# Mutating a nanobody against a cupin domain protein

The target is an (S)-ureidoglycine aminohydrolase cupin domain-containing protein from Actinomycetes.

Target sequence: MTDHLLAPNAVLQGADVALADNPLAPEDVVAGSPRSGIVSLAAVGDTEVGVWELGVGVVQDTEVDEAFVVLSGEATVDFADGTPSLELRAGSIGRLAAGARTTWTVRETLRKVYVA

Starting nanobody sequence: QVQLQESGGGLVQAGGSLRLSCAASGNTDNINFMGWYRQAPGKEREFVAGIADDFPWYADSVKGRFTISRDNAKNTVYLQMNSLKPEDTAVYYCAAYDVIEMKTYWGQGTQVTVSS

This is the structural model for those sequences.
Amino acid sequence: MTDHLLAPNAVLQGADVALADNPLAPEDVVAGSPRSGIVSLAAVGDTEVGVWELGVGVVQDTEVDEAFVVLSGEATVDFADGTPSLELRAGSIGRLAAGARTTWTVRETLRKVYVA
Amino acid sequence: QVQLQESGGGLVQAGGSLRLSCAASGNTDNINFMGWYRQAPGKEREFVAGIADDFPWYADSVKGRFTISRDNAKNTVYLQMNSLKPEDTAVYYCAAYDVIEMKTYWGQGTQVTVSS
Repeated sequence: MTDHLLAPNAVLQGADVALADNPLAPEDVVAGSPRSGIVSLAAVGDTEVGVWELGVGVVQDTEVDEAFVVLSGEATVDFADGTPSLELRAGSIGRLAAGARTTWTVRETLRKVYVA
Repeated sequence: QVQLQESGGGLVQAGGSLRLSCAASGNTDNINFMGWYRQAPGKEREFVAGIADDFPWYADSVKGRFTISRDNAKNTVYLQMNSLKPEDTAVYYCAAYDVIEMKTYWGQGTQVTVSS
């Protein structure tokens, strides 16, 4: 059952949202001991709105189709296909294509709101 | 291909210091992370320290005692190990991660032995 923390006509402060543990597969952790957290806030039409966080370290991933806004943190996202990297900081708005193969180098724990 | 050459291991008395070096050669254009892992007999390999884009991070067990640094012109990473303890005894492996291949390259390892 999806937990609907963000009711219609309501507001949350994204920096303060408690996250559930989001275990990383050991083969995806390249460096450090980063921890990840995630929570679904609401379904808006066919999309999910949630908050995601990744701690300091280097992690590889395969992406889904999503848009996001960075609330805090600092990271670089590199793409295996040679697409220019993303430099993320508070206020960054980004988009990730489904199936993109990425490496996240997190220098300051990164928290983002996503829509997927 | 990337080749990694470690040096600087050896035998040292507790409280002593060692400095490890790891030079990367070959196709290093897409190496964004270099770091050190260690493996003691009967234990799993564990992260020690890493550096990417001049940002270092450390395992809790070595923080304050070990310092990682990088000479980007030479693709060489250094690990200054101070205040060594017998529990630091391990084979130390250099690692370098290529963001295009999404692949970690490993050195052959160098033995560090800390005697009481």

All structures and binding effects here are computed predictions that only experiments could confirm.

## Design 1: Y97A and T104S

In the nanobody's CDR3 loop, Y97 rests against target V30 and T103 and hydrogen-bonds to target Q60 and T103, while T104 only grazes target V30. Does a variant with alanine and serine here hold the target more tightly?

Result: Seemingly not; its predicted grip loosens greatly, so the starting design remains the parent, the best so far and the basis for further mutations. No reliable bound arrangement emerges. Losing tyrosine's ring and hydroxyl is the likelier cause, since T104 made so little contact.

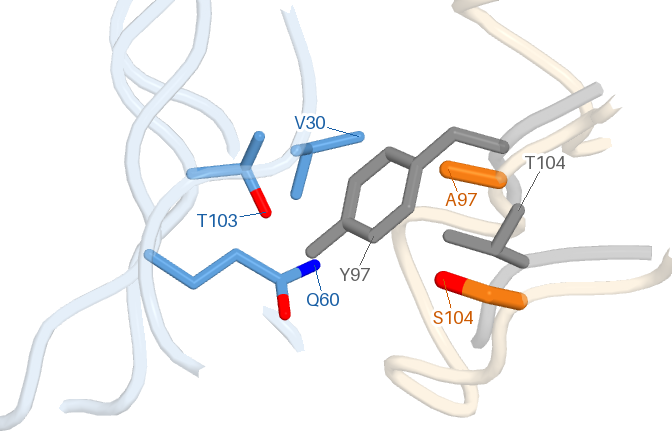
Y97A and T104S, with old side chains in gray, new ones in orange, and target V30, Q60 and T103 in blue. Dashes in these pictures mark polar contacts in a single prediction; the discussion ignores those that don't recur across predictions.

## Design 2: Y97E and I100P

Glutamate replaces Y97 beside target V30, Q60 and T103, and proline replaces CDR3's I100, which leans on target A80. Should we worry about binding?

Result: Yes, binding is predicted to worsen sharply, and the nanobody cannot be placed with confidence. Glutamate may be a poor substitute for a ring against nonpolar valine, and proline may distort the loop.

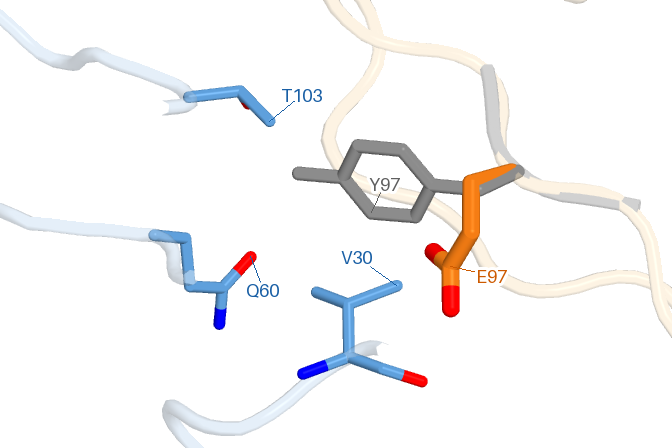
Y97E, overlaid on the earlier design's pose, with target V30, Q60 and T103.

## Design 3: Y97F and V99I

Y97F removes the hydroxyl that bonds to target Q60 and T103. V99I enlarges a CDR3 residue touching target D78 and T103. How do these mutations alter the interaction?

Result: The predicted interaction is diminished. Both side chains keep their packing partners, but the two hydrogen bonds disappear. This suggests that the ring alone is not enough, though V99I may share the blame.

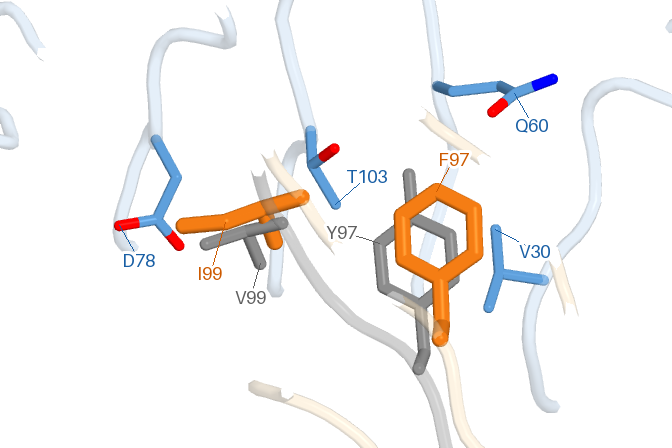
Y97F and V99I with target V30, Q60, D78 and T103.

## Design 4: F55H and Y97D

F55, in CDR2, lies against target V56 and R107 and becomes histidine. Y97, which meets target V30, Q60 and T103, becomes aspartate. Is the hold any firmer?

Result: Apparently not; the modelled hold weakens. H55 keeps target R107 but loses V56. D97 still touches target V30 and bonds to Q60, but seems too short to reach T103. Nanobody F33 gains a contact with target V30, which apparently cannot make up the difference.

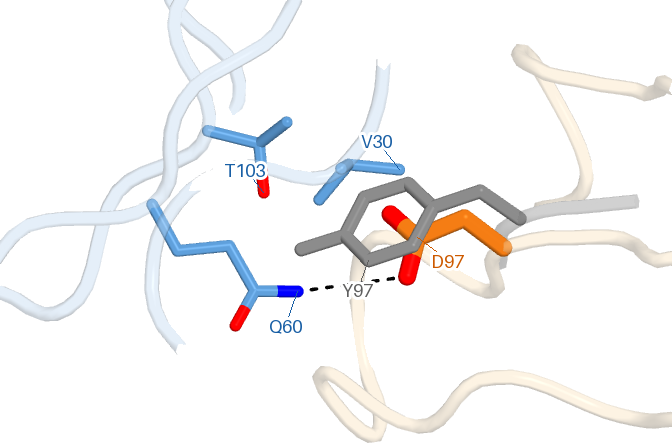
Y97D with target V30, Q60 and T103.

## Design 5: Y97I and V99H

Branched, nonpolar isoleucine takes Y97's place by target V30, Q60 and T103, while histidine replaces V99 next to target D78 and T103. Is binding at risk?

Result: Yes, it is predicted to be far weaker. There is no trustworthy bound structure to inspect, but an isoleucine side chain cannot supply tyrosine's hydrogen bonds, and histidine may fit poorly in valine's space.

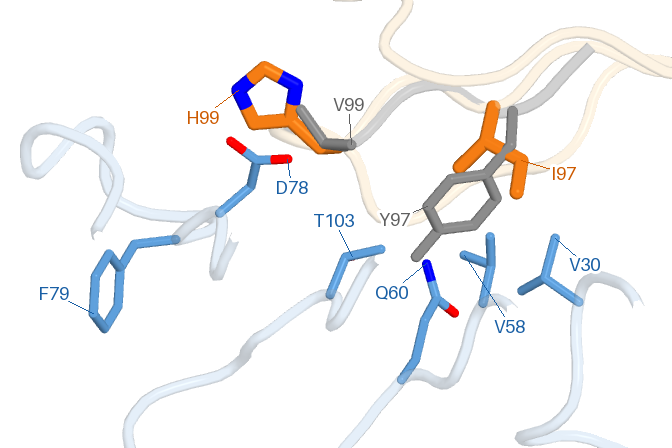
Y97I and V99H with target V30, V58, Q60, D78, F79 and T103.

## Design 6: Y97M and M102S

Y97, the partner of target V30, Q60 and T103, becomes methionine. CDR3's M102, which lies along target Q60, A80 and R101, becomes serine. What happens to the interaction?

Result: The computed interaction is greatly diminished, and the nanobody's placement is uncertain. Flexible methionine probably cannot mimic a flat ring with a polar tip, and serine offers little packing surface.

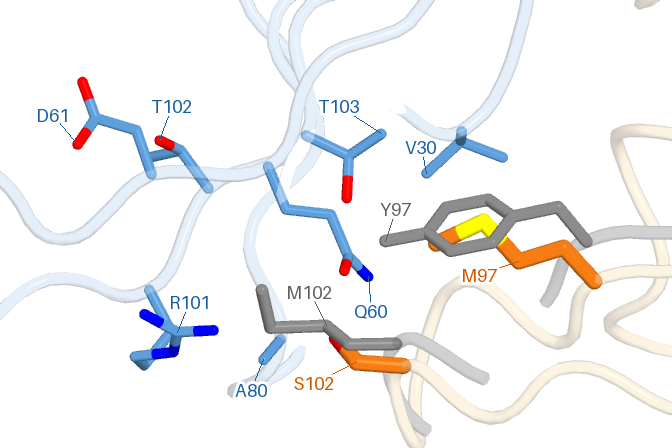
Y97M and M102S with target V30, Q60, D61, A80, R101, T102 and T103.

## Design 7: Y97K and V99I

Lysine replaces Y97 at target V30, Q60 and T103, and isoleucine replaces V99 at target D78 and T103. Does this variant grip more tightly?

Result: Seemingly not; its expected grip is much looser, with no dependable bound model. Lysine can donate hydrogen bonds, but partly burying its charge may be costly. V99I also appeared in the milder loss of design 3, which points to lysine suiting position 97 less well than phenylalanine.

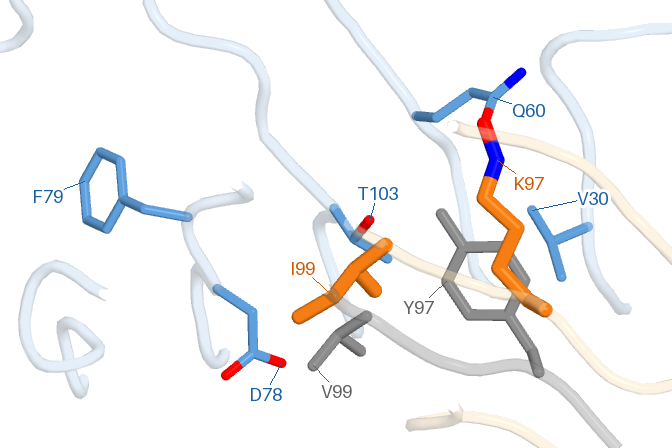
Y97K and V99I with target V30, Q60, D78, F79 and T103.

## Design 8: Y97S and I100Y

The tyrosine facing target V30, Q60 and T103 becomes serine, and I100, beside target A80, becomes tyrosine. Is there cause for concern?

Result: Yes, predicted binding falls steeply. S97 only skims target V30 and Q60. Y100 reaches target G82 as well as A80, and nanobody F33 picks up target V30, yet these additions apparently cannot replace the tyrosine at 97.

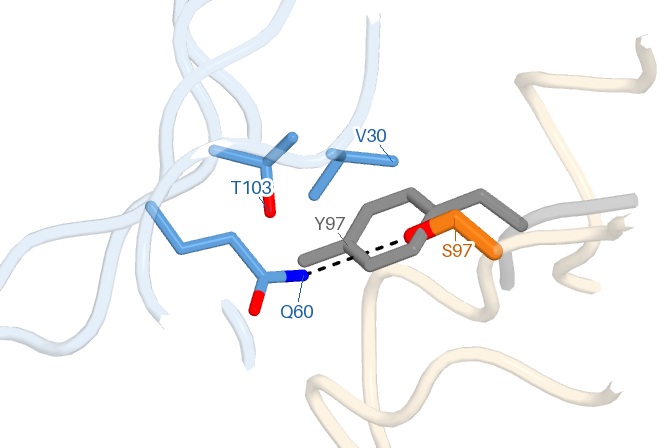
Y97S with target V30, Q60 and T103.

## Design 9: Y97F and I100L

Phenylalanine replaces Y97, the hydrogen-bond partner of target Q60 and T103, while leucine replaces I100 against target A80. How does the interaction respond?

Result: It is predicted to weaken. F97 packs against target V30 and T103 without the hydrogen bonds, L100 merely brushes target F79 and A80, and nanobody F33 gains target V58. Two Y97F designs with different companions both lose ground, strengthening the case for the hydroxyl.

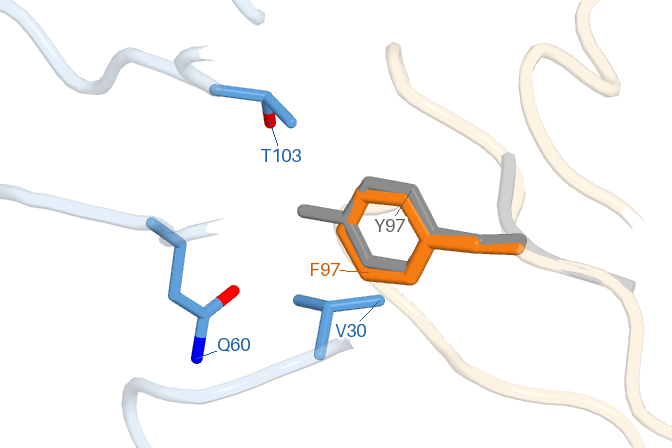
Y97F with target V30, Q60 and T103.

## Design 10: A52Q and D53N

In CDR2, A52 lightly touches target T105 and D53 has no lasting target contact. Do glutamine and asparagine here tighten the hold?

Result: It seems not; the computed hold is far weaker. Q52 now presses against target T105, while N53 still lacks a steady partner. These contacts do not explain the loss.

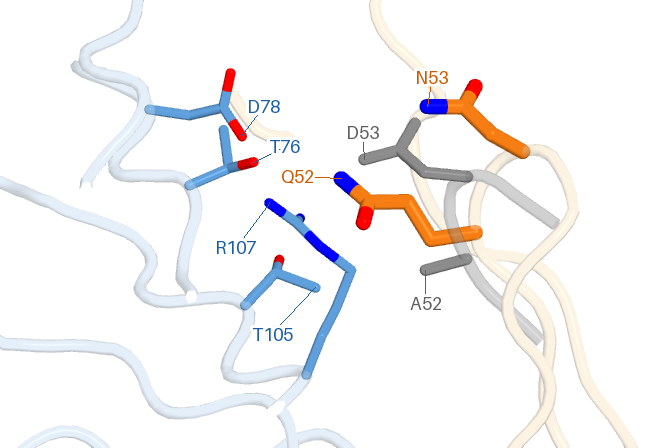
A52Q and D53N with target T76, D78, T105 and R107.

## Design 11: N32Y and M102Q

N32, in CDR1, hydrogen-bonds to target T105 and becomes tyrosine. M102, against target Q60, A80 and R101, becomes glutamine. Should we fear for binding?

Result: Yes, binding is expected to worsen. Y32 touches target T105 without bonding to it. Q102 keeps target A80 and R101, loses Q60, and adds hydrogen bonds to R101 and the T102 backbone. New hydrogen bonds need not pay off, perhaps because polar groups must first give up their bonds to water.

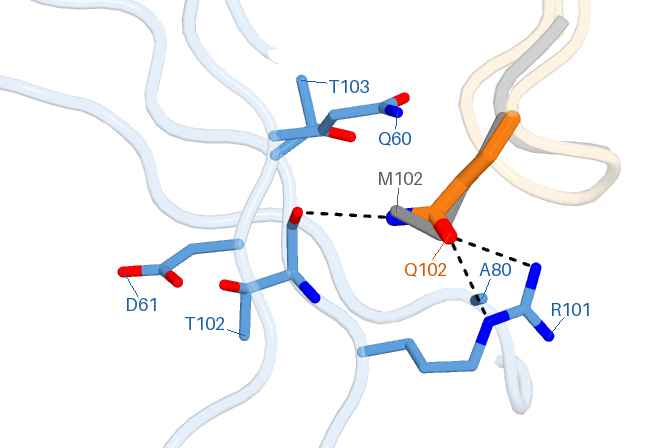
M102Q with target Q60, D61, A80, R101, T102 and T103.

## Design 12: N32I and I100R

Isoleucine replaces N32, which bonds to target T105, and arginine replaces I100, which rests on target A80. How is the interaction altered?

Result: The predicted interaction is enhanced, and this design becomes the parent. I32 trades the hydrogen bond for packing against target T103, which nanobody V99 no longer touches. R100 spans target A80 and G82. Nonpolar contact with threonine or arginine's longer reach could each help, and this design cannot separate them.

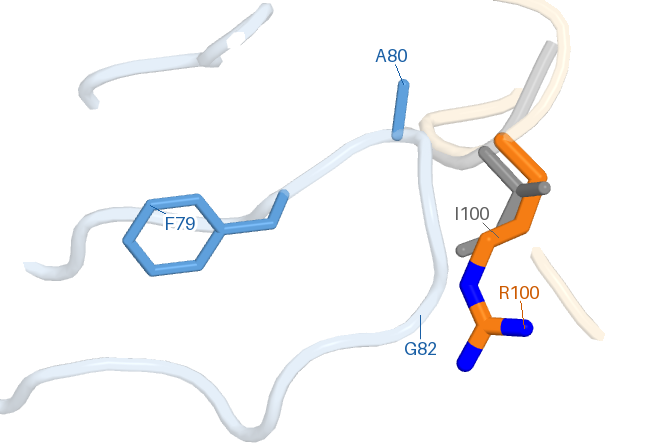
I100R with target F79, A80 and G82.

## Design 13: D54T and W57Y

In the new parent's CDR2, D54 has no stable target contact, while W57 covers target V56, G57, V58 and T105. Do threonine and tyrosine give a tighter grip?

Result: Seemingly yes; the predicted grip is much tighter, and both mutations join the parent. Y57 keeps target V56, G57 and V58, exchanges T105 for V106, and hydrogen-bonds to the V106 backbone. Nanobody F33 also gains target V30. Tyrosine plausibly anchors to the target strand while preserving aromatic packing. T54 has no steady partner but could contribute indirectly.

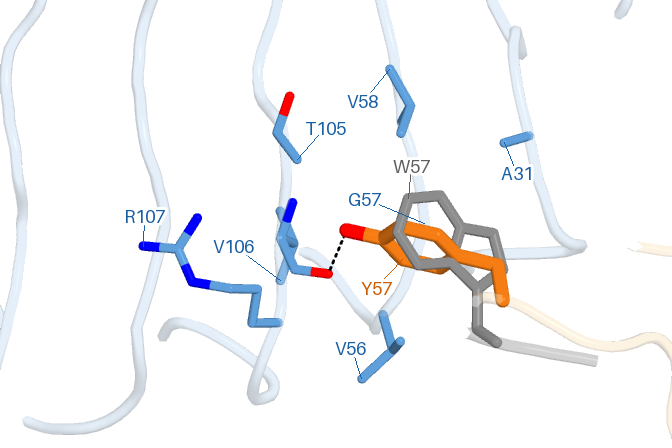
W57Y with target A31, V56, G57, V58, T105, V106 and R107.

## Design 14: F33W and F55V

CDR1's F33, now against target V30 and A31, grows to tryptophan. F55, against target R107, shrinks to valine. Might binding suffer?

Result: Yes, modelled binding suffers badly. Both residues keep their partners, so the contacts offer no explanation. Tryptophan may be too bulky, or valine may cover the target's arginine less well than a ring does.

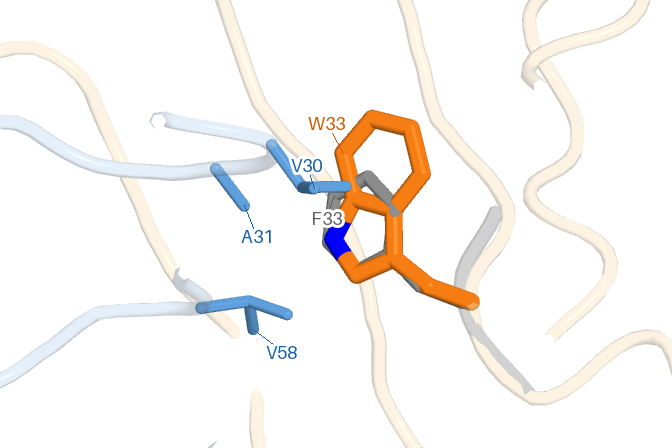
F33W with target V30, A31 and V58.

## Design 15: D53G and R100I

D53, which has no consistent target contact, becomes glycine. R100, on target A80 and G82, returns to isoleucine. What does this do to the interaction?

Result: The predicted interaction is about the same, and the parent is kept. G53 makes no steady contact, and I100 touches target A80 but not G82. Unless the mutations offset each other, arginine is dispensable, hinting that N32I mattered more in design 12.

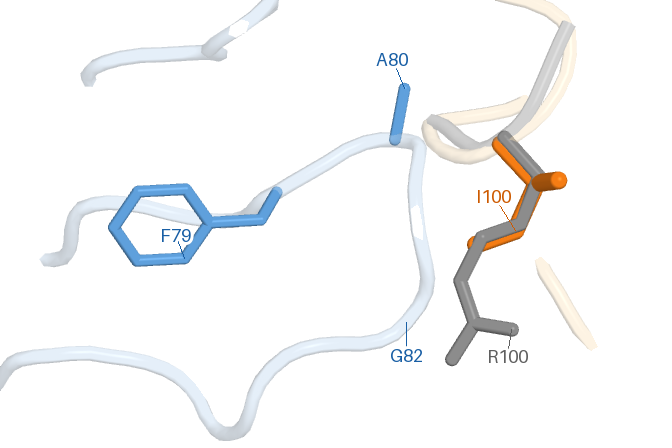
R100I with target F79, A80 and G82.

## Design 16: Y97D and V99Y

Aspartate replaces Y97 at target V30, Q60 and T103, and tyrosine replaces V99 beside target D78. Does the nanobody hold on better?

Result: Apparently not; its computed grip loosens greatly. D97 again keeps target V30 and the bond to Q60 but loses T103. Y99 touches target D78 and F79, and nanobody Y57 gains target A31. The drop is larger than in design 4, so bulk at 99 may add a cost, although the parents also differ.

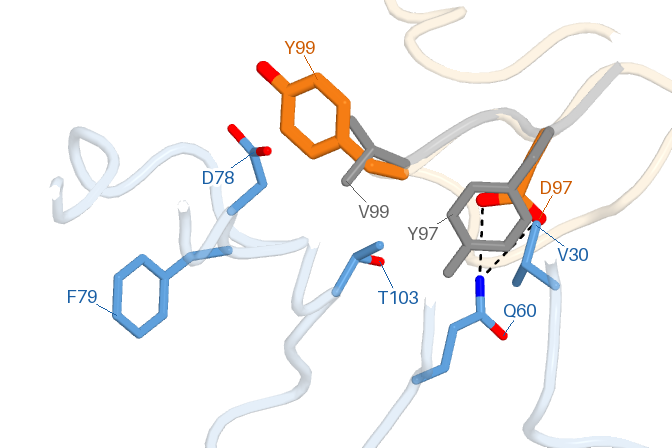
Y97D and V99Y with target V30, Q60, D78, F79 and T103.

## Design 17: F33L and K103R

Leucine replaces F33 against target V30 and A31. Arginine replaces the nanobody's K103, a CDR3 residue without a regular target partner. Should we be worried?

Result: No, predicted binding is essentially unchanged, and the parent stays. L33 keeps both contacts, and R103 forms no lasting ones. A moderately sized hydrophobic side chain seems sufficient at 33, aromatic or not.

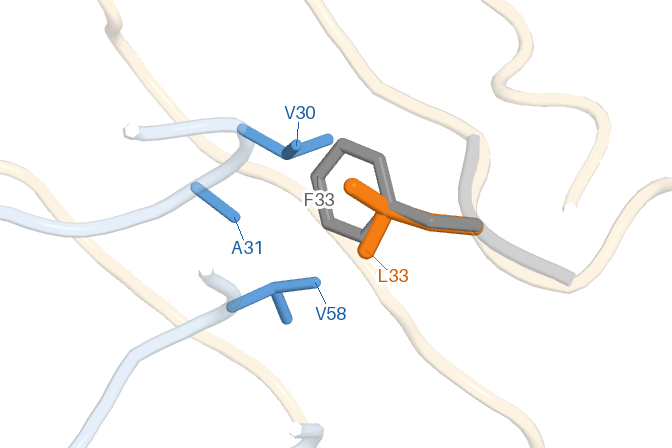
F33L with target V30, A31 and V58.

## Design 18: A52V and Y57A

A52, just grazing target T105, becomes valine. Y57, which lies over target V56, G57, V58 and V106 and bonds to the V106 backbone, becomes alanine. How does the interaction change?

Result: The modelled interaction is greatly diminished. A57 keeps no steady contact, while V52 settles against target T105 and nanobody F55 regains target V56. Losing the tyrosine is the likely cause, but both designs that enlarge A52 fare badly, so valine may contribute.

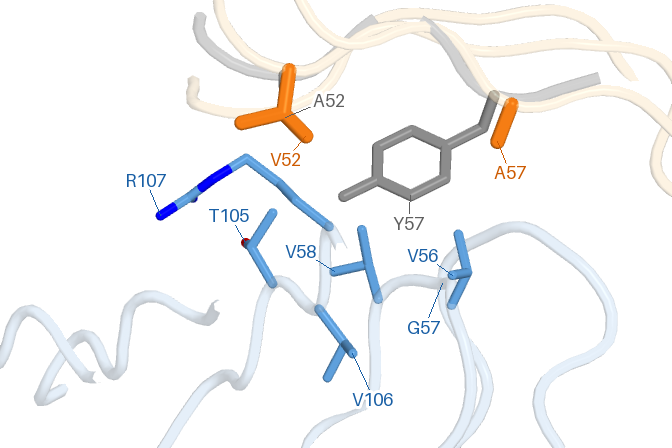
Y57A and A52V with target V56, G57, V58, T105, V106 and R107.

## Design 19: F55L and V99D

Leucine replaces F55 against target R107, and aspartate replaces V99 against target D78. Is the target held more tightly?

Result: Seemingly not; the predicted hold is far looser. Both contacts persist, but D99 puts a negative charge close to the negative target D78, making repulsion a likely reason. Removing the ring beside target R107 may also hurt.

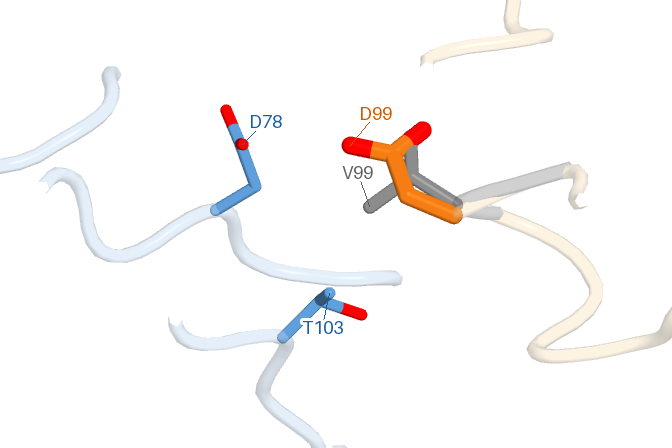
V99D with target D78 and T103.

## The best design and what the target wants

Design 13 is the best overall. It carries N32I, D54T, W57Y and I100R, has a confidently modelled interface, and is predicted to bind far better than the start.

Final sequence: QVQLQESGGGLVQAGGSLRLSCAASGNTDNIIFMGWYRQAPGKEREFVAGIADTFPYYADSVKGRFTISRDNAKNTVYLQMNSLKPEDTAVYYCAAYDVREMKTYWGQGTQVTVSS

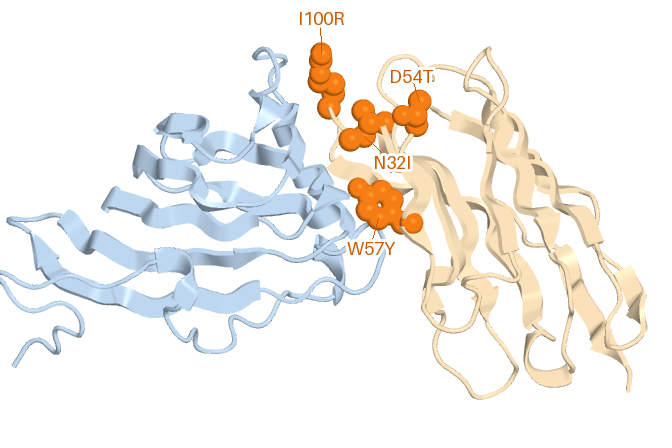
The final complex, with the target in pale blue, the nanobody in pale orange and side chains that differ from the start as orange spheres.

The predictions favor two nanobody tyrosines that combine ring packing with hydrogen bonding. Y97 packs against target V30 and T103 and bonds to Q60 and T103, and every design that replaces it fares worse. Y57 covers target V56 to V58 and bonds to the V106 backbone. Because mutations always come in pairs here, these and other single-residue roles are inferences.

Around the tyrosines, the predictions favor mostly hydrophobic side chains: isoleucine at 32, phenylalanine or leucine at 33 for target V30 and A31, phenylalanine at 55 for target R107, valine at 99 beside target D78, and methionine at 102 for target Q60, A80 and R101. Position 100 accepts arginine or isoleucine against target A80. In the nanobody framework, Y37 bonds to the target V30 backbone and F47 meets target A31 and G32, though neither is tested by mutation.

The predictions argue against removing either tyrosine or placing a negative charge near target D78 and, more tentatively, against enlarging the nanobody's A52 or F33 or replacing its F55 or M102.